Fitting a nanobody to a Ruminococcus Xre domain antitoxin

A largely helical protein surface that mixes greasy side chains with charged ones poses a chemical problem. A binder gains by shielding the greasy parts from water, but pays for any polar group it buries without a partner. Here that surface belongs to an Xre domain protein from Ruminococcus, the antitoxin component of a toxin-antitoxin system, and the binder is a nanobody.

Target sequence: MIDFNTFCTLYEDAKACDSEVKYVMERGWQEWMSEIADTDKIADVLRRIYTMANEGFAAVVRQYKNMRQMCQLLGIPYSTAQKWSLGKQKPASYLLMLMVYATVNYDKMQK

Starting nanobody: ELQLVESGGGLVQAGGSLTVSCAASGDTSGFYFWGWSRQAPGKERELVAVIFSRGTAYYADTVKGRFTISRDNAKNTLYLQMNSLKPEDTAMYYCSAGLWRGGKPELHWGQGTQVTVSG

Structure prediction before any mutation:
């Protein structure tokens, strides 16, 4: 499970970096890697962060079986998620970041 | 300590093919990434291709579809197969590996092998 302060840094760096592969290489090779018990999964976690940070809500939904499952697991009203998916509203930037945080830590929380 | 030695560089005609190799001496356990970068005269070093510990490969857009990265665990060697070479592929090609060892990140670079594409 990634510490929240570490995650925030990784998330902001993902938004600032224009190259996914550079991001995955440079951030996966740092001291925070000790927070991940399975080092083979480090690249995968960073790739997921990068994709969601740069593609937004649609990429978060794709991490789940479907939008309804995401809403159930994250506690989001389905009608709210529909408005985001259709582009009628956008989640606040901090809320998107928190959705990404929960999503990347989901497998470890569901253990 | 891990040492990386590139080989297989040389002169090749545009449209041709070449394979460069990176032999690792020492323990590669704990490797996170192993890849190729290149530097042309007067330019910054740029990533060409990289393979991660779980086998996922990434390629720079300028080489996608033409270059293939692979590793041979038995020989402890990384390869870059370069096809459909262009003069703009001319560069010194460097092998690099990022590893976790003893809870610390380690970065290793080779000395490079020159690839020159004429025509």
């Amino acid at each position: 499970m990634i510490d929240f302060n570490t995650f925030c840094t990784l998330y902001e760096d993902a938004k600032a970096c224009d190259s996914e592969v550079k991001y995955v290489m440079e951030r996966g090779w740092q001291e925070w890697m000790s927070e991940i018990a399975d080092t083979d999964k480090i690249a995968d976690v960073l790739r997921r962060i990068y994709t969601m940070a740069n593609e937004g809500f649609a990429a978060v939904v794709r991490q789940y079986k479907n939008m309804r499952q995401m809403c159930q697991l994250l506690g989001i009203p389905y009608s709210t998620a529909q408005k985001w998916s259709l582009g009628k509203q956008k989640p606040a930037s901090y809320l998107l970041m928190l959705m990404v945080y929960a999503t990347v830590n989901y497998d470890k929380m569901q253990k | 300590e891990l040492q990386l030695v590139e080989s297989g560089g040389g002169l090749v005609q545009a449209g041709g093919s070449l394979t460069v190799s990176c032999a690792a001496s020492g323990d590669t356990s704990g490797f996170y990434f192993w890849g190729w970068s290149r530097q042309a005269p007067g330019k910054e070093r740029e990533l060409v291709a990289v393979i991660f510990s779980r086998g996922t490969a990434y390629y720079a857009d300028t080489v996608k579809g033409r270059f293939t990265i692979s590793r041979d665990n038995a020989k402890n060697t990384l390869y870059l197969q370069m096809n459909s070479l262009k003069p703009e592929d001319t560069a010194m090609y460097y092998c690099s590996a990022g590893l976790w060892r003893g809870g610390k990140p380690e970065l290793h670079w080779g000395q490079g092998t020159q690839v020159t594409v004429s025509g």

All structures and binding outcomes described here are computed predictions, not measurements. Residues are numbered sequentially along each chain, not by an antibody scheme. Each candidate is made from, and compared with, the parent sequence, meaning the best design so far.

1. What does L99->F, an aromatic ring in place of a branched side chain in CDR3, do for the nanobody? Result: The ranking is about the same, and the edit is not kept. Neither version settles reliably on the target, so there are no contacts to compare.

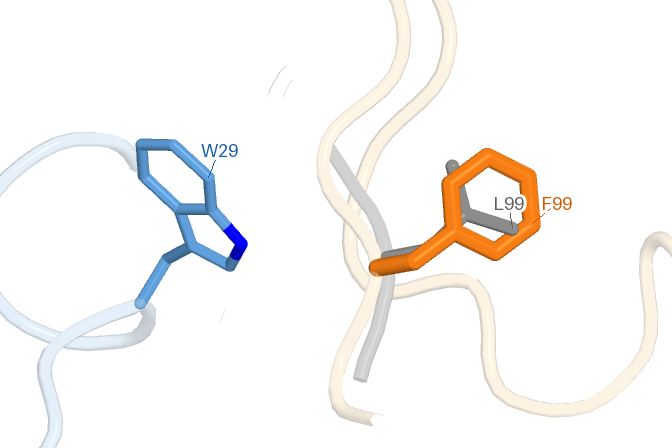
L99->F is shown with target W29, with the old side chain gray, the new one orange and the target blue. Each close-up shows one of several predicted models, with close polar atoms joined by dashes; only those that persist from model to model count as bonds in the text.

2. How does the binder fare with S53->G + L107->K, which trims CDR2 and adds a positive charge to CDR3? Result: It ranks far better, and both edits enter the parent sequence. The nanobody now has a well-defined placement, in which its G53 grazes target T39 and D40 while its K107 finds no lasting partner. Glycine may ease the fit of the loop, and lysine may suit an exposed position, but neither edit can be credited separately.

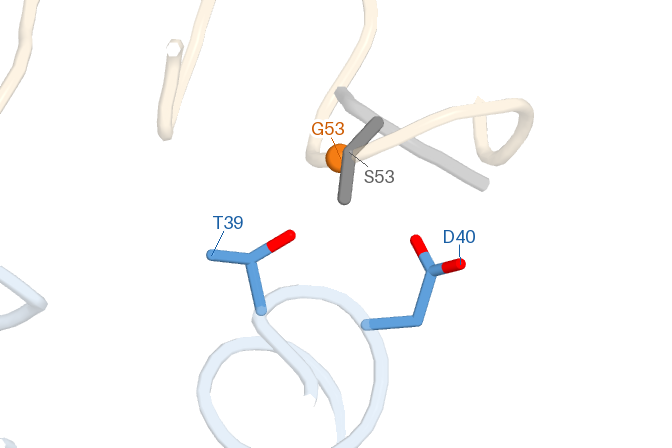
S53->G is shown with target T39 and D40.

3. What follows from enlarging a CDR2 ring with Y58->W? Result: The predicted effect is neutral, so tyrosine stays. Binder Y58 hydrogen-bonds to target E20 and lies against E20, V21 and R47, whereas tryptophan keeps only V21. Giving up the hydrogen bond at no clear cost suggests that it contributes little overall.

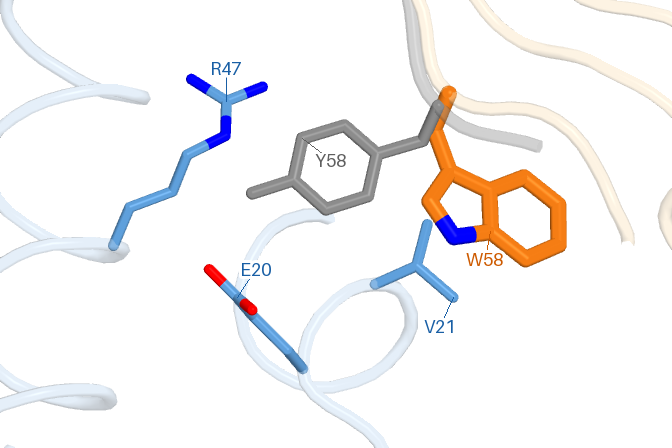
Y58->W is shown with target E20, V21 and R47.

4. In CDR1, how does the aliphatic replacement Y32->L compare? Result: It is inferior by the score and is dropped. The tyrosine hydrogen-bonds to the backbone of target V24 and contacts V24, M25, G28, W29, T39, I42 and A43. Leucine reaches only W29, I42 and A43, and binder F52 also loses target A43. A smaller hydrophobic side chain apparently cannot span this patch.

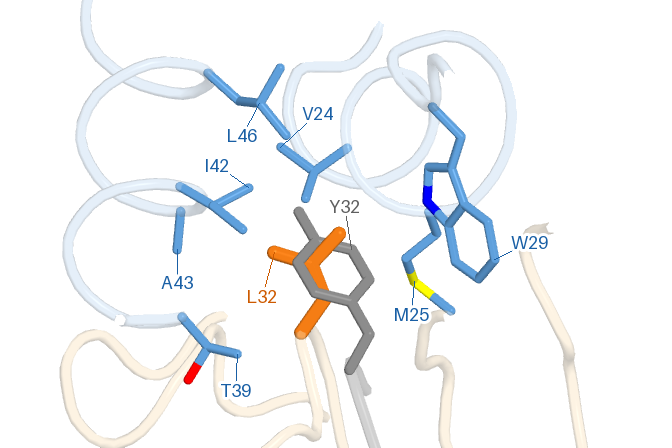
Y32->L is shown with target V24, M25, W29, T39, I42, A43 and L46.

5. Next door, what happens when F33->V shortens a nonpolar side chain? Result: The edit is predicted to diminish binding greatly, and F33 stays. The binder's ring rests on target M25, and with valine the complex has no reliable arrangement. Methionine pairs well with aromatic rings, and valine is probably too short to substitute.

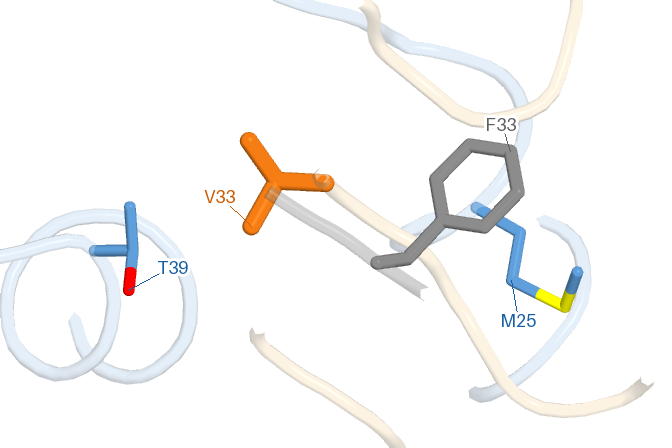
F33->V is shown with target M25 and T39.

6. What comes of trading a charge for a ring in CDR3 with R101->Y? Result: The candidate ranks level with the parent sequence and is set aside. Neither side chain holds a consistent contact with the target. Binder G55 gains a backbone hydrogen bond to target D40, without evident benefit.

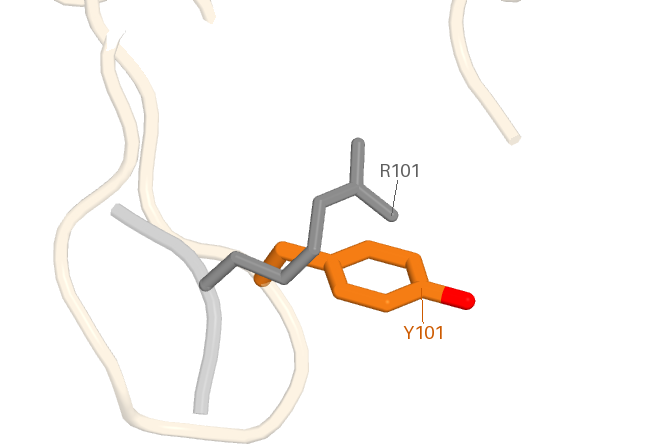
R101->Y is shown with no target residue near enough to draw.

7. How does CDR3 respond when G98->L adds a side chain? Result: The predicted effect is strongly negative, so glycine is retained. Binder G98 has no stable target contact, yet leucine leaves the nanobody without a dependable placement. Direct contacts do not explain this; the loop may need glycine's small size or backbone freedom.

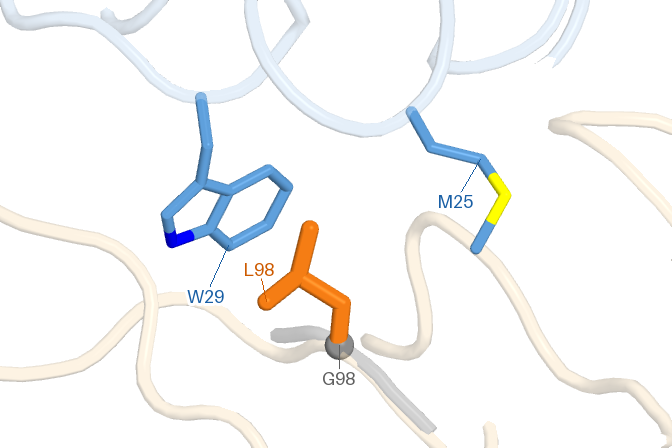
G98->L is laid onto the parent sequence's pose, with target M25 and W29.

8. What is the effect of removing a CDR2 hydroxyl with Y58->F? Result: The edit is predicted to boost binding and is carried forward. The hydrogen bond to target E20 goes, but the ring still meets E20, V21 and R47 and adds V24 and A43. A plain ring seems to suit these nonpolar neighbours better than tyrosine or the bulkier tryptophan. Elsewhere, binder Y32 leaves target V24 and M25 and moves its hydrogen bond to the G28 backbone, while binder L47 and F52 gain target K22 and G28, respectively.

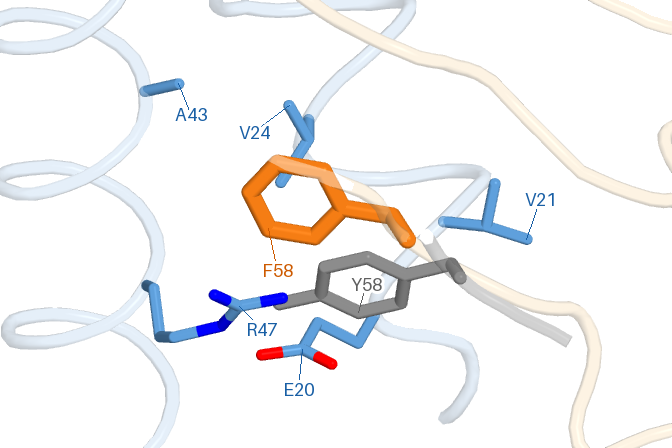
Y58->F is shown with target E20, V21, V24, A43 and R47.

9. How does a long, charged side chain in CDR1, F33->R, fare? Result: It ranks far worse and is discarded. Binder F33 now lies against target M25 and W29, and arginine yields no well-defined complex. Taken with valine, this suggests that the position needs both bulk and a nonpolar face.

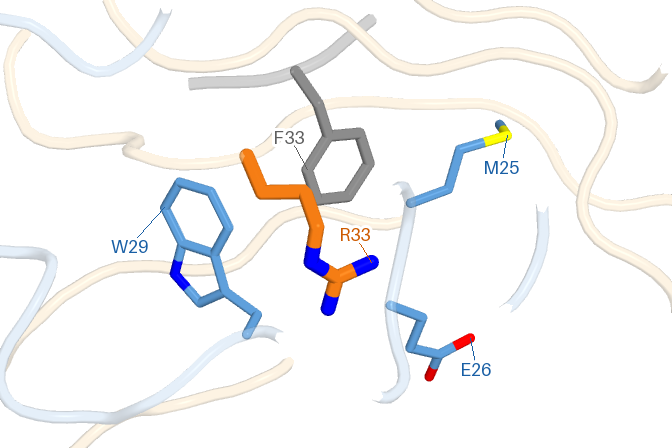
F33->R is shown with target M25, E26 and W29.

10. What happens when L99->G removes a CDR3 side chain? Result: The candidate ranks worse, so leucine stays. Both residues only brush target W29, and the differences lie in CDR2. Binder F52 loses target M25 and G28, and binder R54 loses its salt bridge to target D40, although the binder's G53 backbone gains a hydrogen bond to D40. Bulk at position 99 may support the interface indirectly.

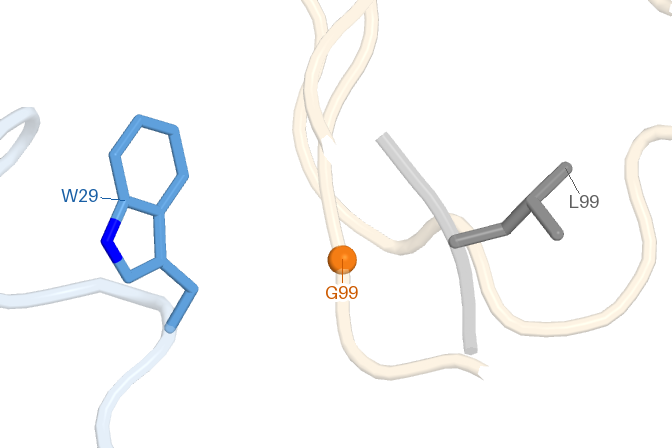
L99->G is shown with target W29.

11. What does exchanging one positive CDR3 residue for another, K107->R, change? Result: Predicted binding is essentially unchanged, and lysine remains. Binder K107 by now leans on target W29, whereas arginine just skims M25. Binder F52 also loses target G28, and binder R54 its salt bridge to target D40, so those contacts alone seem dispensable.

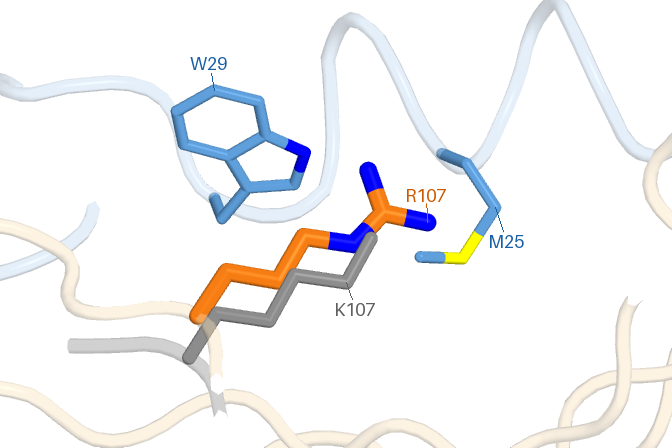
K107->R is shown with target M25 and W29.

12. How does adding a positive charge to CDR2 with G55->R turn out? Result: The candidate is superior by the score and becomes the parent sequence. Arginine keeps the backbone hydrogen bond that glycine makes to target D40 and adds a salt bridge to the same residue. This charge pairing plausibly outweighs the accompanying losses: binder Y32 gives up its hydrogen bond and packing with target G28, and binder F52 loses target M25.

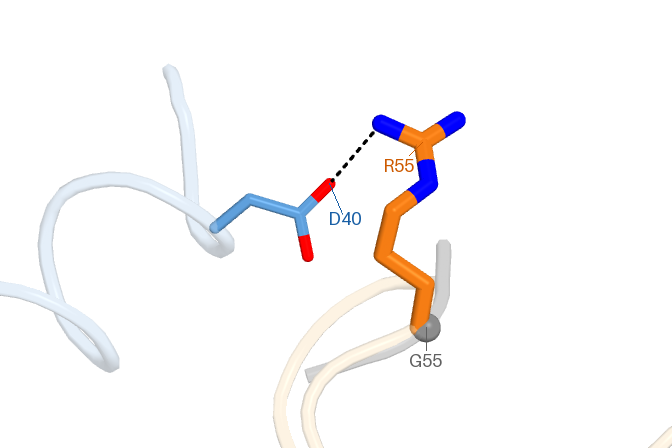
G55->R is shown with target D40.

13. What do two glycines in CDR2, F52->G + R55->G, do together? Result: The pair is predicted to diminish binding sharply, and neither edit is kept. In the parent sequence, F52 covers target V24, G28, I42 and A43 while R55 pairs with target D40. Without these side chains no convincing complex forms in the prediction, though this candidate cannot apportion the loss.

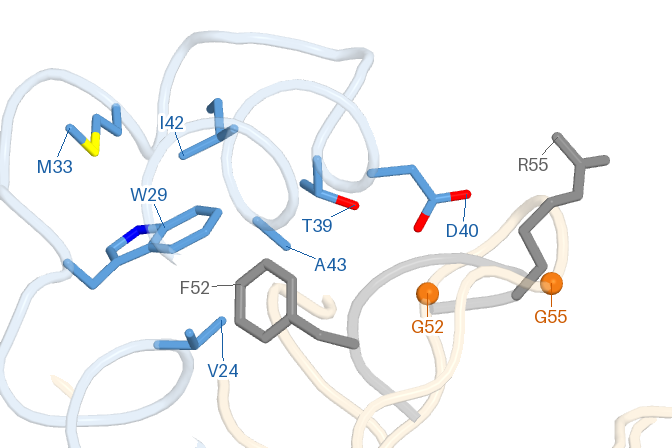
F52->G + R55->G is shown with target V24, W29, M33, T39, D40, I42 and A43.

14. What about G53->L + E106->F, which puts hydrophobic side chains into CDR2 and CDR3? Result: The candidate is far inferior by the score and is dropped. Binder G53 lightly touches target T39 and D40, as binder E106 does target W29, and after the edits the nanobody's placement is uncertain. Crowding at position 53, the lost charge at 106, or both could be responsible.

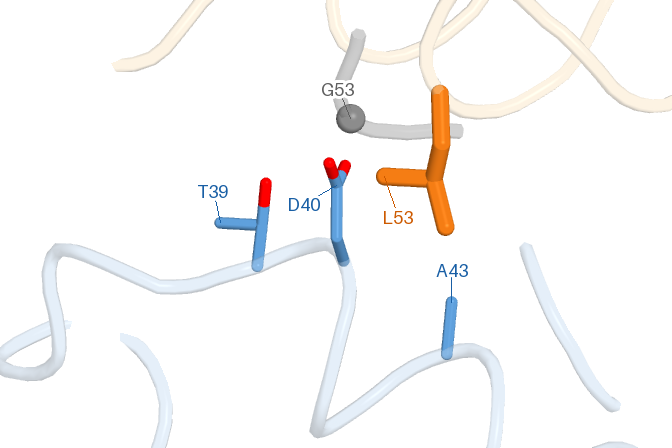
G53->L is shown with target T39, D40 and A43.

15. How does L99->F fare in the present parent sequence? Result: The predicted effect is positive, and the edit is adopted. Like leucine, phenylalanine only grazes target W29, but binder Y32 gains contact with target I42, so the benefit may be indirect. The same edit is neutral in the first candidate, perhaps because it can help only once the nanobody has a settled position.

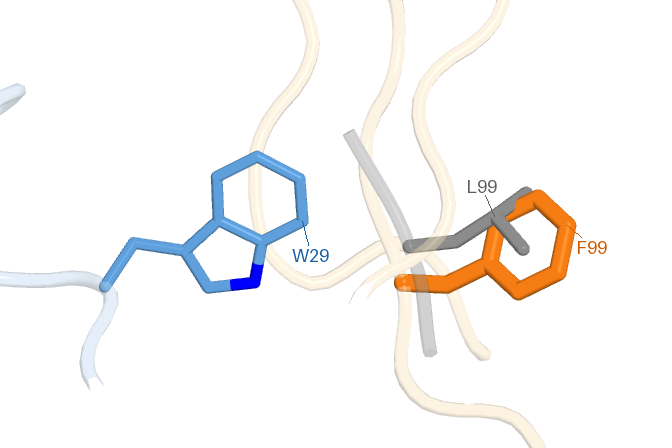
L99->F is shown with target W29.

16. What follows when F52->G + F58->Y removes one CDR2 ring and adds a hydroxyl to another? Result: The candidate ranks far worse, and both phenylalanines stay. Binder F52 lies across target V24, M25, G28, T39 and A43, and binder F58 across E20, V21, V24, A43 and R47; the variant cannot be placed reliably. Tyrosine already ranks below phenylalanine at position 58, but each edit's share here is unresolved.

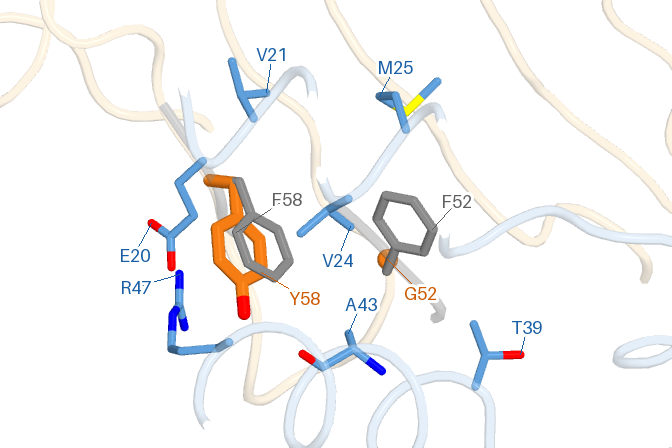
F52->G + F58->Y is laid onto the parent sequence's pose, with target E20, V21, V24, M25, T39, A43 and R47.

17. How does a small polar amide in CDR2, F58->N, compare with the ring? Result: The predicted effect is strongly negative, and the edit is rejected. Of the ring's target contacts, asparagine retains only V21. Binder L47, F52 and T56 also lose target K22, G28 and A43, respectively, and a hydrogen bond from binder Y32 to the target V24 backbone does not compensate. The position appears to need a broad nonpolar surface.

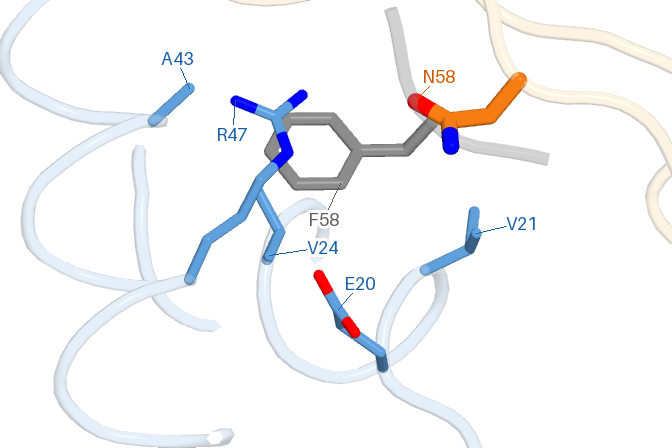
F58->N is shown with target E20, V21, V24, A43 and R47.

18. What does F52->G do on its own? Result: It ranks far worse, leaving the parent sequence unchanged. Glycine makes only glancing contact with target T39, D40 and A43. Binder F33 shifts from target M25 to V24, A43 and L46, apparently toward the vacated space. Removing this ring is thus enough for a large predicted loss, which could account for much of the drop in both pairs that include it.

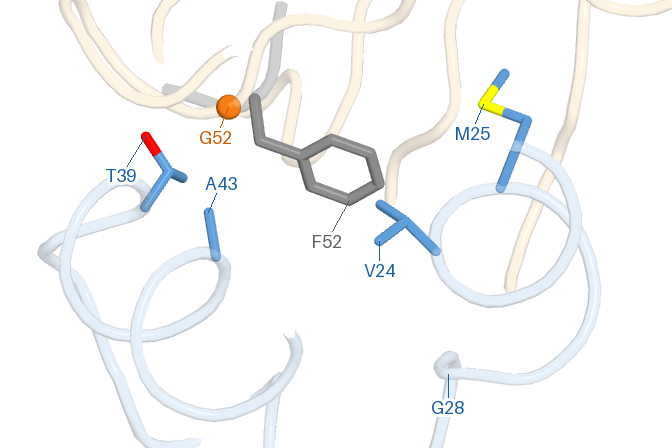
F52->G is shown with target V24, M25, G28, T39 and A43.

The best design overall carries S53->G + G55->R + Y58->F + L99->F + L107->K. It ranks far better than the start, and its interface is predicted with confidence.

Final nanobody: ELQLVESGGGLVQAGGSLTVSCAASGDTSGFYFWGWSRQAPGKERELVAVIFGRRTAFYADTVKGRFTISRDNAKNTLYLQMNSLKPEDTAMYYCSAGFWRGGKPEKHWGQGTQVTVSG

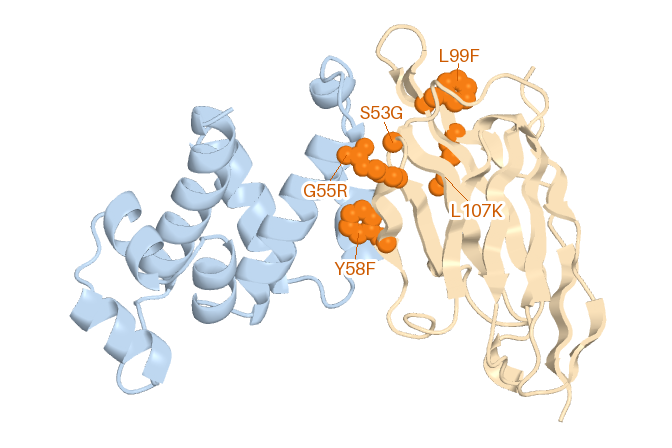
The whole final complex is shown with the target pale blue, the binder pale orange and the side chains that differ from the start as orange spheres.

The predictions favor a binder that covers this target's nonpolar surface with aromatic rings. Binder F52 and F58 share target V24 and A43, binder F33 covers M25 and W29, and binder Y32 spans G28, W29, T39 and I42. At position 58, phenylalanine is preferred over tyrosine, tryptophan and especially asparagine. Binder L47, V50 and W100 extend the packing, and binder K104 pairs with target E31, though no candidate tests these positions.

Beside the rings, the predictions favor arginine at binder position 55 to pair with target D40, which also takes hydrogen bonds from the CDR2 backbone. They also favor glycine at binder position 98, phenylalanine at 99, and G53 together with K107, while tyrosine at 101 or arginine at 107 makes little difference. The changes to avoid are shrinking the rings at binder positions 32, 33, 52 and 58, putting arginine at 33, adding bulk at 98, stripping the side chain from 99, and combining bulky hydrophobic residues at 53 and 106.